Biochemist: The target is an Hpt domain-containing protein from Alphaproteobacteria, with this sequence: MAIASLARPESRPDTTPPIDLVALAGNTLGNRDLEREVLRMFKAQSRSMMSRISSEMTPAVRSDLIHTLKGSARAVGALQVALVCEGIEAELAADHDPTLISLKQAVADANSYIEDLLDG

The starting nanobody, numbered sequentially along the chain, is: EVQLLESGGGEVQPGGSLRLSCAASGFTGDVEIESWYRQAPGKQREWVSVILMEGLTGYAESVKGRFTISRDNAKNTLYLQMSSLRAEDTAVYYCAKVVYGPGSTSGRGDDYWGQGTLVTVKP

Folding the sequences together gives this model.
Amino acid sequence: MAIASLARPESRPDTTPPIDLVALAGNTLGNRDLEREVLRMFKAQSRSMMSRISSEMTPAVRSDLIHTLKGSARAVGALQVALVCEGIEAELAADHDPTLISLKQAVADANSYIEDLLDG
Amino acid sequence: EVQLLESGGGEVQPGGSLRLSCAASGFTGDVEIESWYRQAPGKQREWVSVILMEGLTGYAESVKGRFTISRDNAKNTLYLQMSSLRAEDTAVYYCAKVVYGPGSTSGRGDDYWGQGTLVTVKP
């Protein structure tokens, strides 16, 4: 992701970019203005959602928050965020207490990449 | 059967207001992106407004401050409140939804469109 500050698209190393740009384009119906707007919306909302998910103690409400973040992540092509959300949903459905470390990291990676897309 | 039905279009004087509705039925997946587009005669379709699953909204610059998108989940209806209408707002307005089907993991949803409703702002 450091490559987004210098050049994009870089040749593909062994890591997948945090935002699937093909999915983003398809989900925004090929409209460039909409692409940029949903990226801005996701960056702002994911920070708010992470705080709410971290502080929520009611399992059903926490699960709803995770489901909402998953949907927003899929909309912008943040597929790793969506994948981690699915895992957390499964843990909550099994009455397990999930850790949020991987989710926080996935969201941070996605938002850093979004910042580079919007500033570049 | 998935259906989107727009209504509320009509003729209005400059400075007037209209409220468009988009009634949805038959959806069986998660609706992730709901939006309004418009197409003026002889022009390409352009994005107008978007609402995400959690109610976060966005607007094209040309309509900011004049249009408001909202959703009534109980009625499964998307709205576009238009005010301070101008001649350049004359267009067919379409609602669109991107929906993820059951079991989809591709990150790309399916898009659905209404048939459109005409808004005419008299010169």

Structural biologist: All structures and binding changes here are computed predictions, unconfirmed by measurement.

Biochemist: What does E54D+Y100A do to the nanobody?

Structural biologist: Glu54 in CDR2 rests against target Thr68, while Tyr100 in CDR3 hydrogen-bonds to target Asn27 and the Arg74 backbone. The design is predicted to bind better and becomes the parent sequence. Asp54 meets target Gln45 and hydrogen-bonds to Ser72, while Ala100 only grazes Arg74. Binder Asp30 trades its salt bridge with target Arg74 for a hydrogen bond to His67, and binder Glu32 settles against that arginine. Neither mutation can be credited alone.

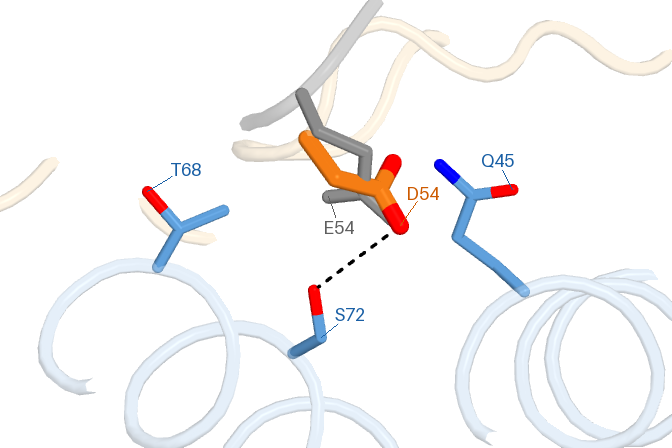
E54D beside target Gln45, Thr68 and Ser72, with the old side chain gray, the new one orange and target residues blue. Here and below, any dashes link polar atoms that lie close in one sampled model; the text follows the consensus of the predictions, so the two can differ.

Biochemist: How does G58Y+S106V compare with that parent?

Structural biologist: Gly58 in CDR2 lightly contacts target Glu37 and Met41, and Ser106 in CDR3 brushes target Asp20, Ala23 and Leu79. This pair is predicted to bind far worse. No reliable binding arrangement emerges, so contacts cannot explain it, though either position may lack room for a larger residue.

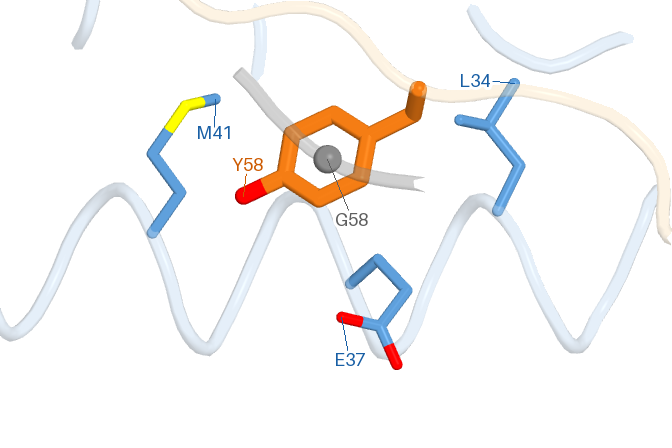
G58Y with target Leu34, Glu37 and Met41.

Biochemist: What about R108I+G109S, in CDR3?

Structural biologist: Arg108 lies against target Gly26, and the Gly109 backbone hydrogen-bonds to target Asn27. With both replaced, the nanobody is predicted to bind worse. Ile108 skims target Arg74 and Ser109 hydrogen-bonds to it, but the backbone bonds from binder positions 107 and 109 to Asn27 disappear. The new bond apparently cannot replace the loop's hold on that helix.

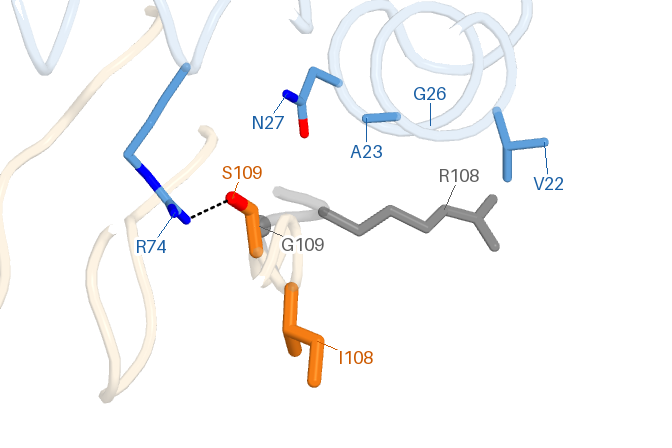
R108I+G109S near target Gly26, Asn27 and Arg74.

Biochemist: And L52Y, in CDR2?

Structural biologist: Leu52 makes a hydrophobic contact with target Met41. The tyrosine version is predicted to bind far worse. Tyr52 keeps Met41, reaches target Gln45 and hydrogen-bonds to the Ser72 backbone. However, binder Val50 loses Met41, and binder Asp54 loses its bond to Ser72. The larger ring probably makes its contacts by displacing its neighbours.

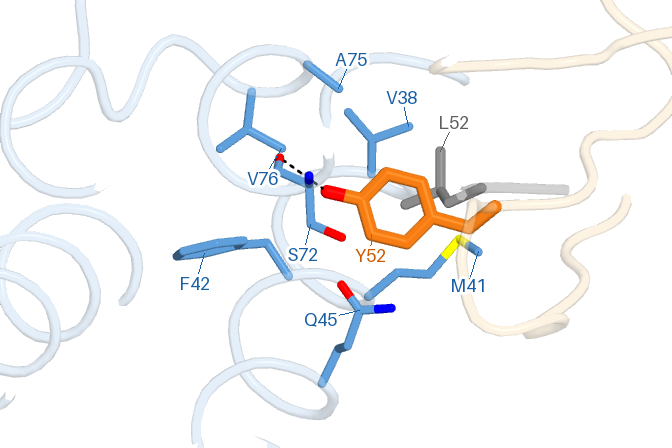
L52Y among target Val38, Met41, Gln45 and Ser72.

Biochemist: What happens with V50Q?

Structural biologist: Val50, also in CDR2, sits against target Leu34 and Met41. This design is predicted to bind far worse, and its placement on the target is uncertain. A plausible cause is that glutamine's amide must shed water to enter a hydrophobic patch offering no hydrogen bonds in return.

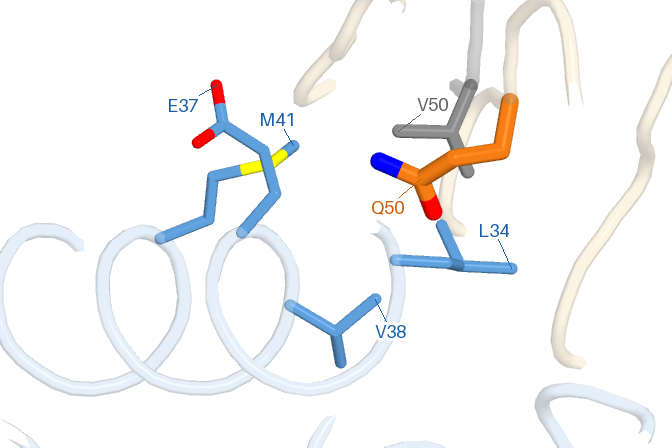
V50Q with target Leu34, Glu37, Val38 and Met41.

Biochemist: How does S104Q+S106L fare?

Structural biologist: Both CDR3 serines make glancing contacts, Ser104 with target Arg74 and Ser106 with target Asp20, Ala23 and Leu79. The result is predicted to bind far worse. The nanobody shifts, leaving Gln104 without a lasting partner and Leu106 just brushing Ala23 and Leu79. Binder Asp30, Glu32 and Gly107 lose interactions with target His67, Arg74 and Asn27, respectively. Bulk at 106 is again a suspect, but is not isolated.

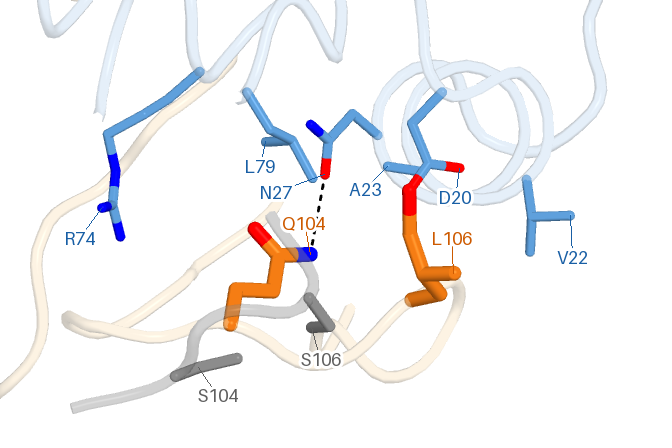
S104Q+S106L near target Asp20, Ala23, Arg74 and Leu79.

Biochemist: What about E32L, in CDR1?

Structural biologist: Glu32 lies along target Arg74 and forms a salt bridge with it. With leucine, the design is predicted to bind better, and it becomes the parent sequence. Leu32 nestles against target Gly71, Arg74 and Ala75. Glycine and alanine leave a shallow surface on a helix, and arginine has a nonpolar stem, so covering them may be worth more than the charge pair.

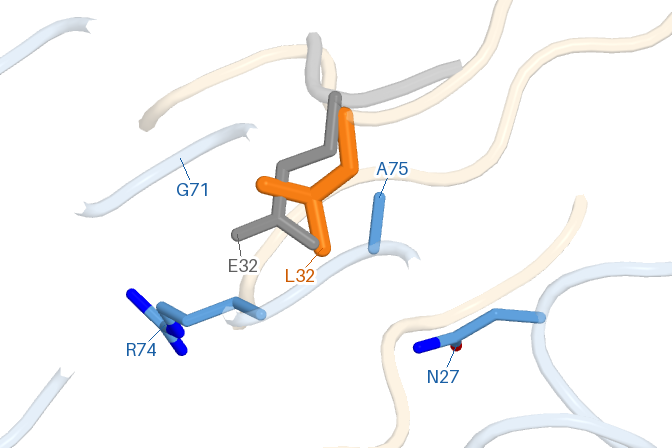
E32L beside target Gly71, Arg74 and Ala75.

Biochemist: And G101R?

Structural biologist: Gly101 in CDR3 has only a faint contact with target Arg74. Predicted binding is about the same, so the parent stays. Arg101 hydrogen-bonds to Arg74 through its backbone, which suggests that the added side chain contributes little.

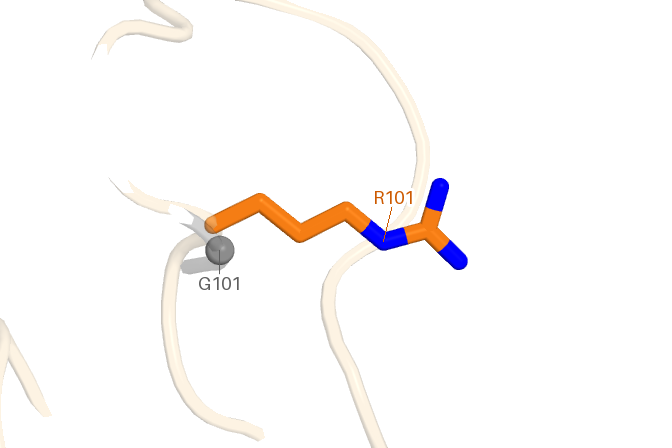
Close-up of the binder mutation G101R.

Biochemist: What does L32T+I33T do?

Structural biologist: Leu32 covers target Gly71, Arg74 and Ala75, and Ile33 contacts target Asn27 and Ala75. The double threonine design is predicted to bind far worse. Thr32 touches Asn27 and Ala75, and Thr33 hydrogen-bonds to the Asn27 backbone. Binder Asp30 returns from target His67 to Arg74, and binder Asp54 gains target Thr68. Smaller, more polar side chains probably sacrifice hydrophobic coverage, though their shares cannot be separated.

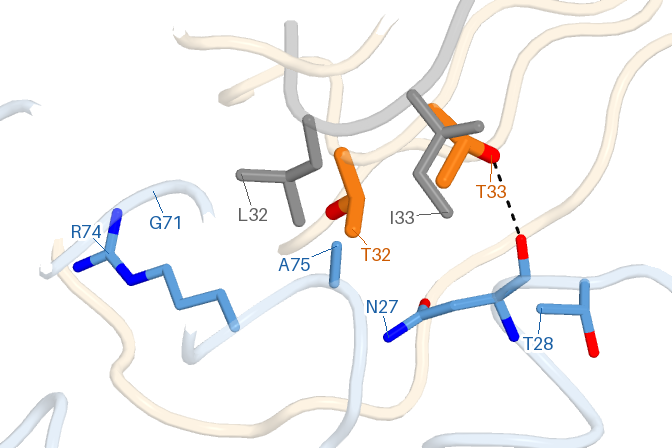
L32T+I33T with target Asn27, Gly71, Arg74 and Ala75.

Biochemist: How about S104T?

Structural biologist: Ser104 grazes target Arg74. The design is predicted to bind about as well as the parent and is not kept. Thr104 contacts target Glu86 and hydrogen-bonds to it, but that bond may merely replace one with water.

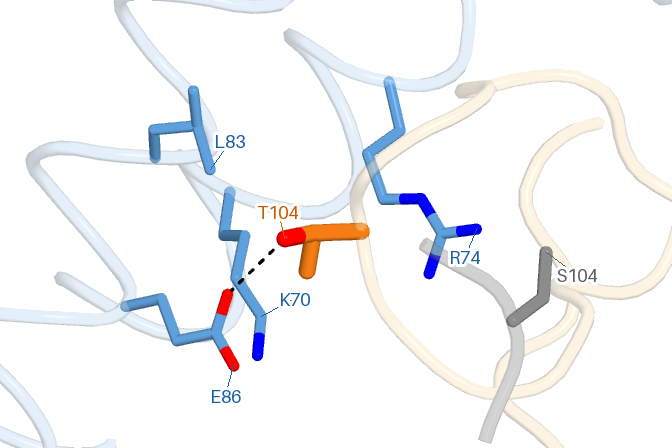
S104T near target Arg74 and Glu86, with the old binder laid onto the new pose.

Biochemist: What happens with D30G?

Structural biologist: Asp30 in CDR1 leans on target His67 and hydrogen-bonds to it. Without that side chain, the nanobody is predicted to bind worse. Gly30 has no persistent target contact, so the histidine interaction seems useful, although glycine may also loosen the loop.

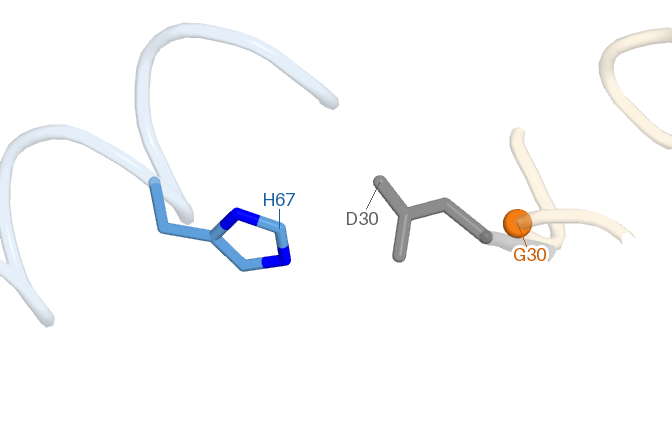
D30G beside target His67.

Biochemist: And D54G?

Structural biologist: Asp54 touches target Gln45 and hydrogen-bonds to Ser72. Predicted binding is essentially unchanged, and aspartate stays. Gly54 only skims target Gln45 and Thr68, so the Ser72 bond appears dispensable.

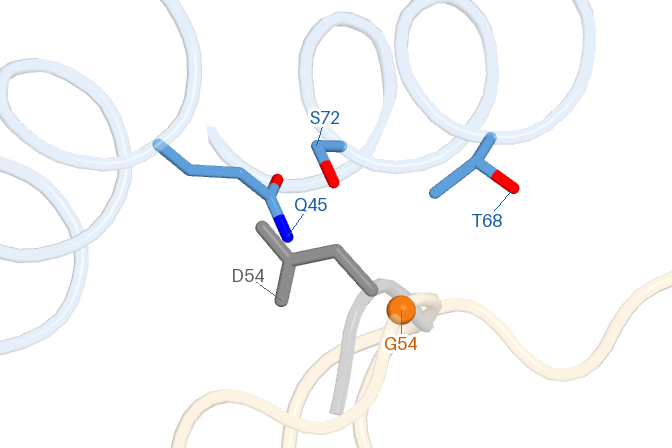
D54G with target Gln45, Thr68 and Ser72.

Biochemist: What does M53F+L56D do in CDR2?

Structural biologist: Met53 rests on target His67 and Gly71, and Leu56 on target Met41 and Gln45. This design is predicted to bind about equally well and is not carried forward. Both positions keep their partners, Phe53 adds target Thr68, and binder Leu52 gains target Val38. The mutations could each be neutral, or they could cancel.

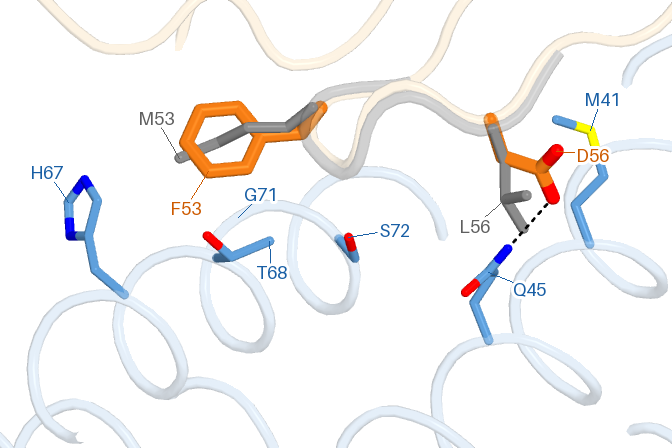
M53F+L56D among target Met41, Gln45, His67, Thr68 and Gly71.

Biochemist: What about S104G?

Structural biologist: This removes the serine side chain near target Arg74. Binding is predicted to stay about level, and the parent is retained. Gly104 makes no consistent target contact, suggesting that little depends on the serine's light touch.

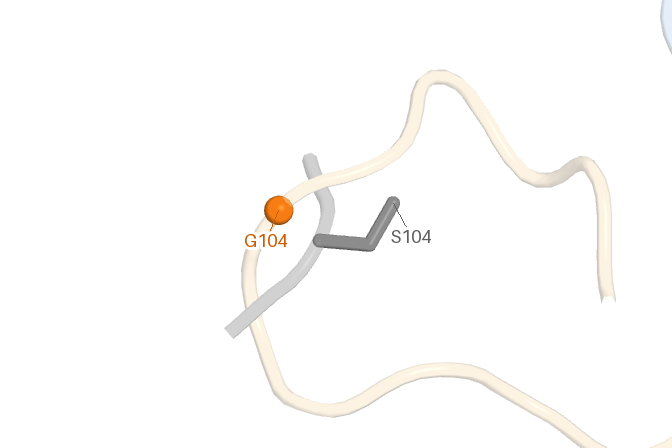
Close-up of the binder mutation S104G.

Biochemist: How does D54S compare?

Structural biologist: Asp54 has its contact with target Gln45 and its bond to Ser72. The serine design is predicted to bind much like the parent, which stays. Ser54 keeps Gln45 but drops the bond, again implying that neither the bond nor the charge is essential.

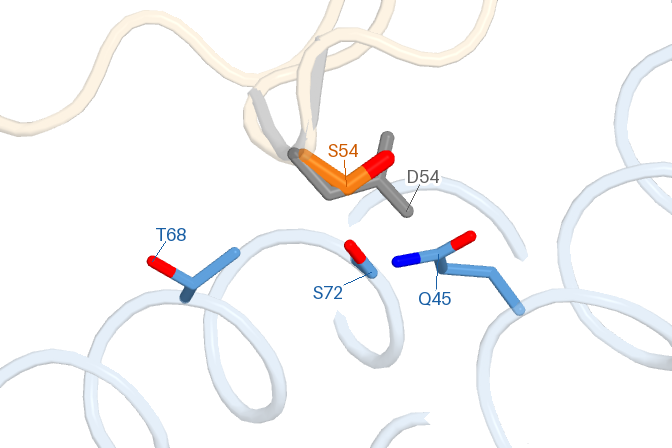
D54S beside target Gln45, Thr68 and Ser72.

Biochemist: And L56S?

Structural biologist: Leu56 lies against target Met41 and Gln45. This design is predicted to bind better and becomes the parent sequence. Ser56 retains only Gln45, so the contacts do not explain the gain. Perhaps a small polar residue suits a partly exposed position better than leucine does.

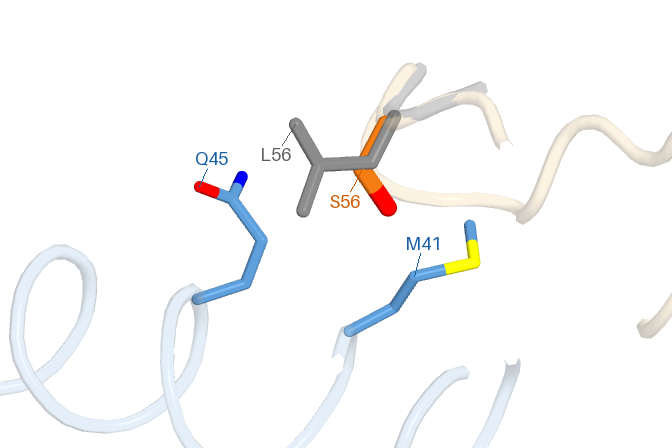
L56S with target Met41 and Gln45.

Biochemist: What does D54R do?

Structural biologist: In this parent, Asp54 still contacts target Gln45 and bonds to Ser72. With arginine, the nanobody is predicted to bind far worse. Arg54 lies against target Thr68 instead. Binder Asp30, Leu32 and Ser56 lose their interactions with target His67, Gly71 and Gln45, respectively, although binder Gly107 gains a backbone bond to target Asn27. Since glycine and serine are tolerated, arginine's bulk or positive charge is a likelier cause than the missing aspartate.

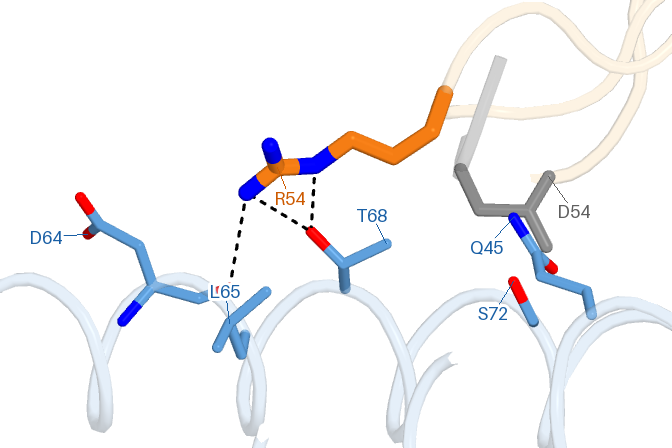
D54R near target Gln45, Thr68 and Ser72.

Biochemist: How about Y59F?

Structural biologist: Tyr59 in CDR2 just reaches target Glu37. Predicted binding is about the same, so tyrosine stays. Phe59 makes the same marginal contact, suggesting that the hydroxyl matters little.

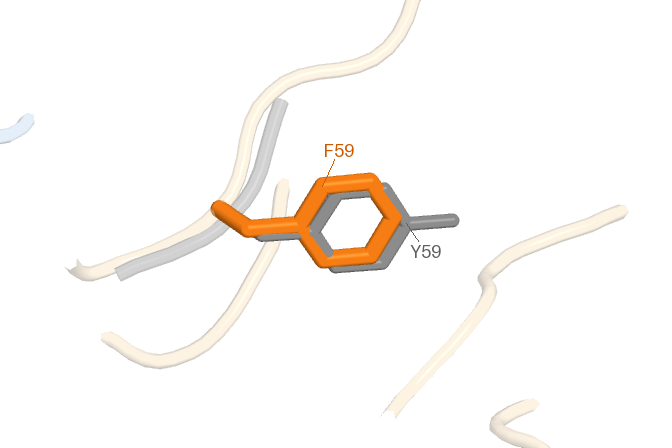
Close-up of the binder mutation Y59F.

Biochemist: Which design ranks highest overall?

Structural biologist: The one carrying E32L+E54D+L56S+Y100A, which is predicted to bind far better than the starting nanobody, with a confidently modelled interface.

Its sequence is: EVQLLESGGGEVQPGGSLRLSCAASGFTGDVLIESWYRQAPGKQREWVSVILMDGSTGYAESVKGRFTISRDNAKNTLYLQMSSLRAEDTAVYYCAKVVAGPGSTSGRGDDYWGQGTLVTVKP

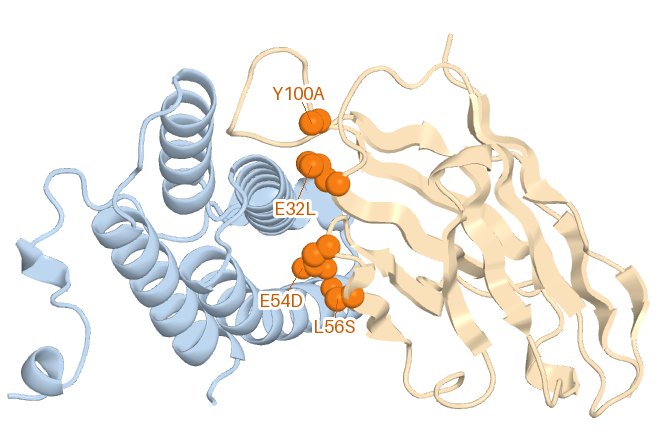
The whole final complex, with the target pale blue, the binder pale orange and the side chains of E32L+E54D+L56S+Y100A as orange spheres.

Biochemist: So what does this target want from a binder?

Structural biologist: The predictions favor well-fitted hydrophobic side chains against its helices. In CDR1, Leu32 and Ile33 cover target Asn27, Gly71, Arg74 and Ala75. In CDR2, Val50 and Leu52 cover the target's Leu34 and Met41 patch, while Met53 meets target His67 and Gly71. The framework takes part too, though no mutation tests it: Trp47 lies against target Asp33, Leu34 and Glu37, and Tyr37 and Trp113 join CDR3's Val98 and Asp111 around target Leu29.

Among polar contacts, they favor keeping binder Asp30 bonded to target His67 and the Gly109 backbone bonded to target Asn27. Binder Thr105 also bonds to target Glu86, though its contribution is untested. Small residues suit binder position 54, serine is preferred to leucine at 56, and positions 59, 101 and 104 tolerate the single mutations tried.

They disfavor glutamine at binder position 50, tyrosine at 52, arginine at 54, paired threonines at 32 and 33, and possibly bulk at 106. An added hydrogen bond is no assurance of better predicted binding here, especially when it comes at the expense of neighbouring contacts.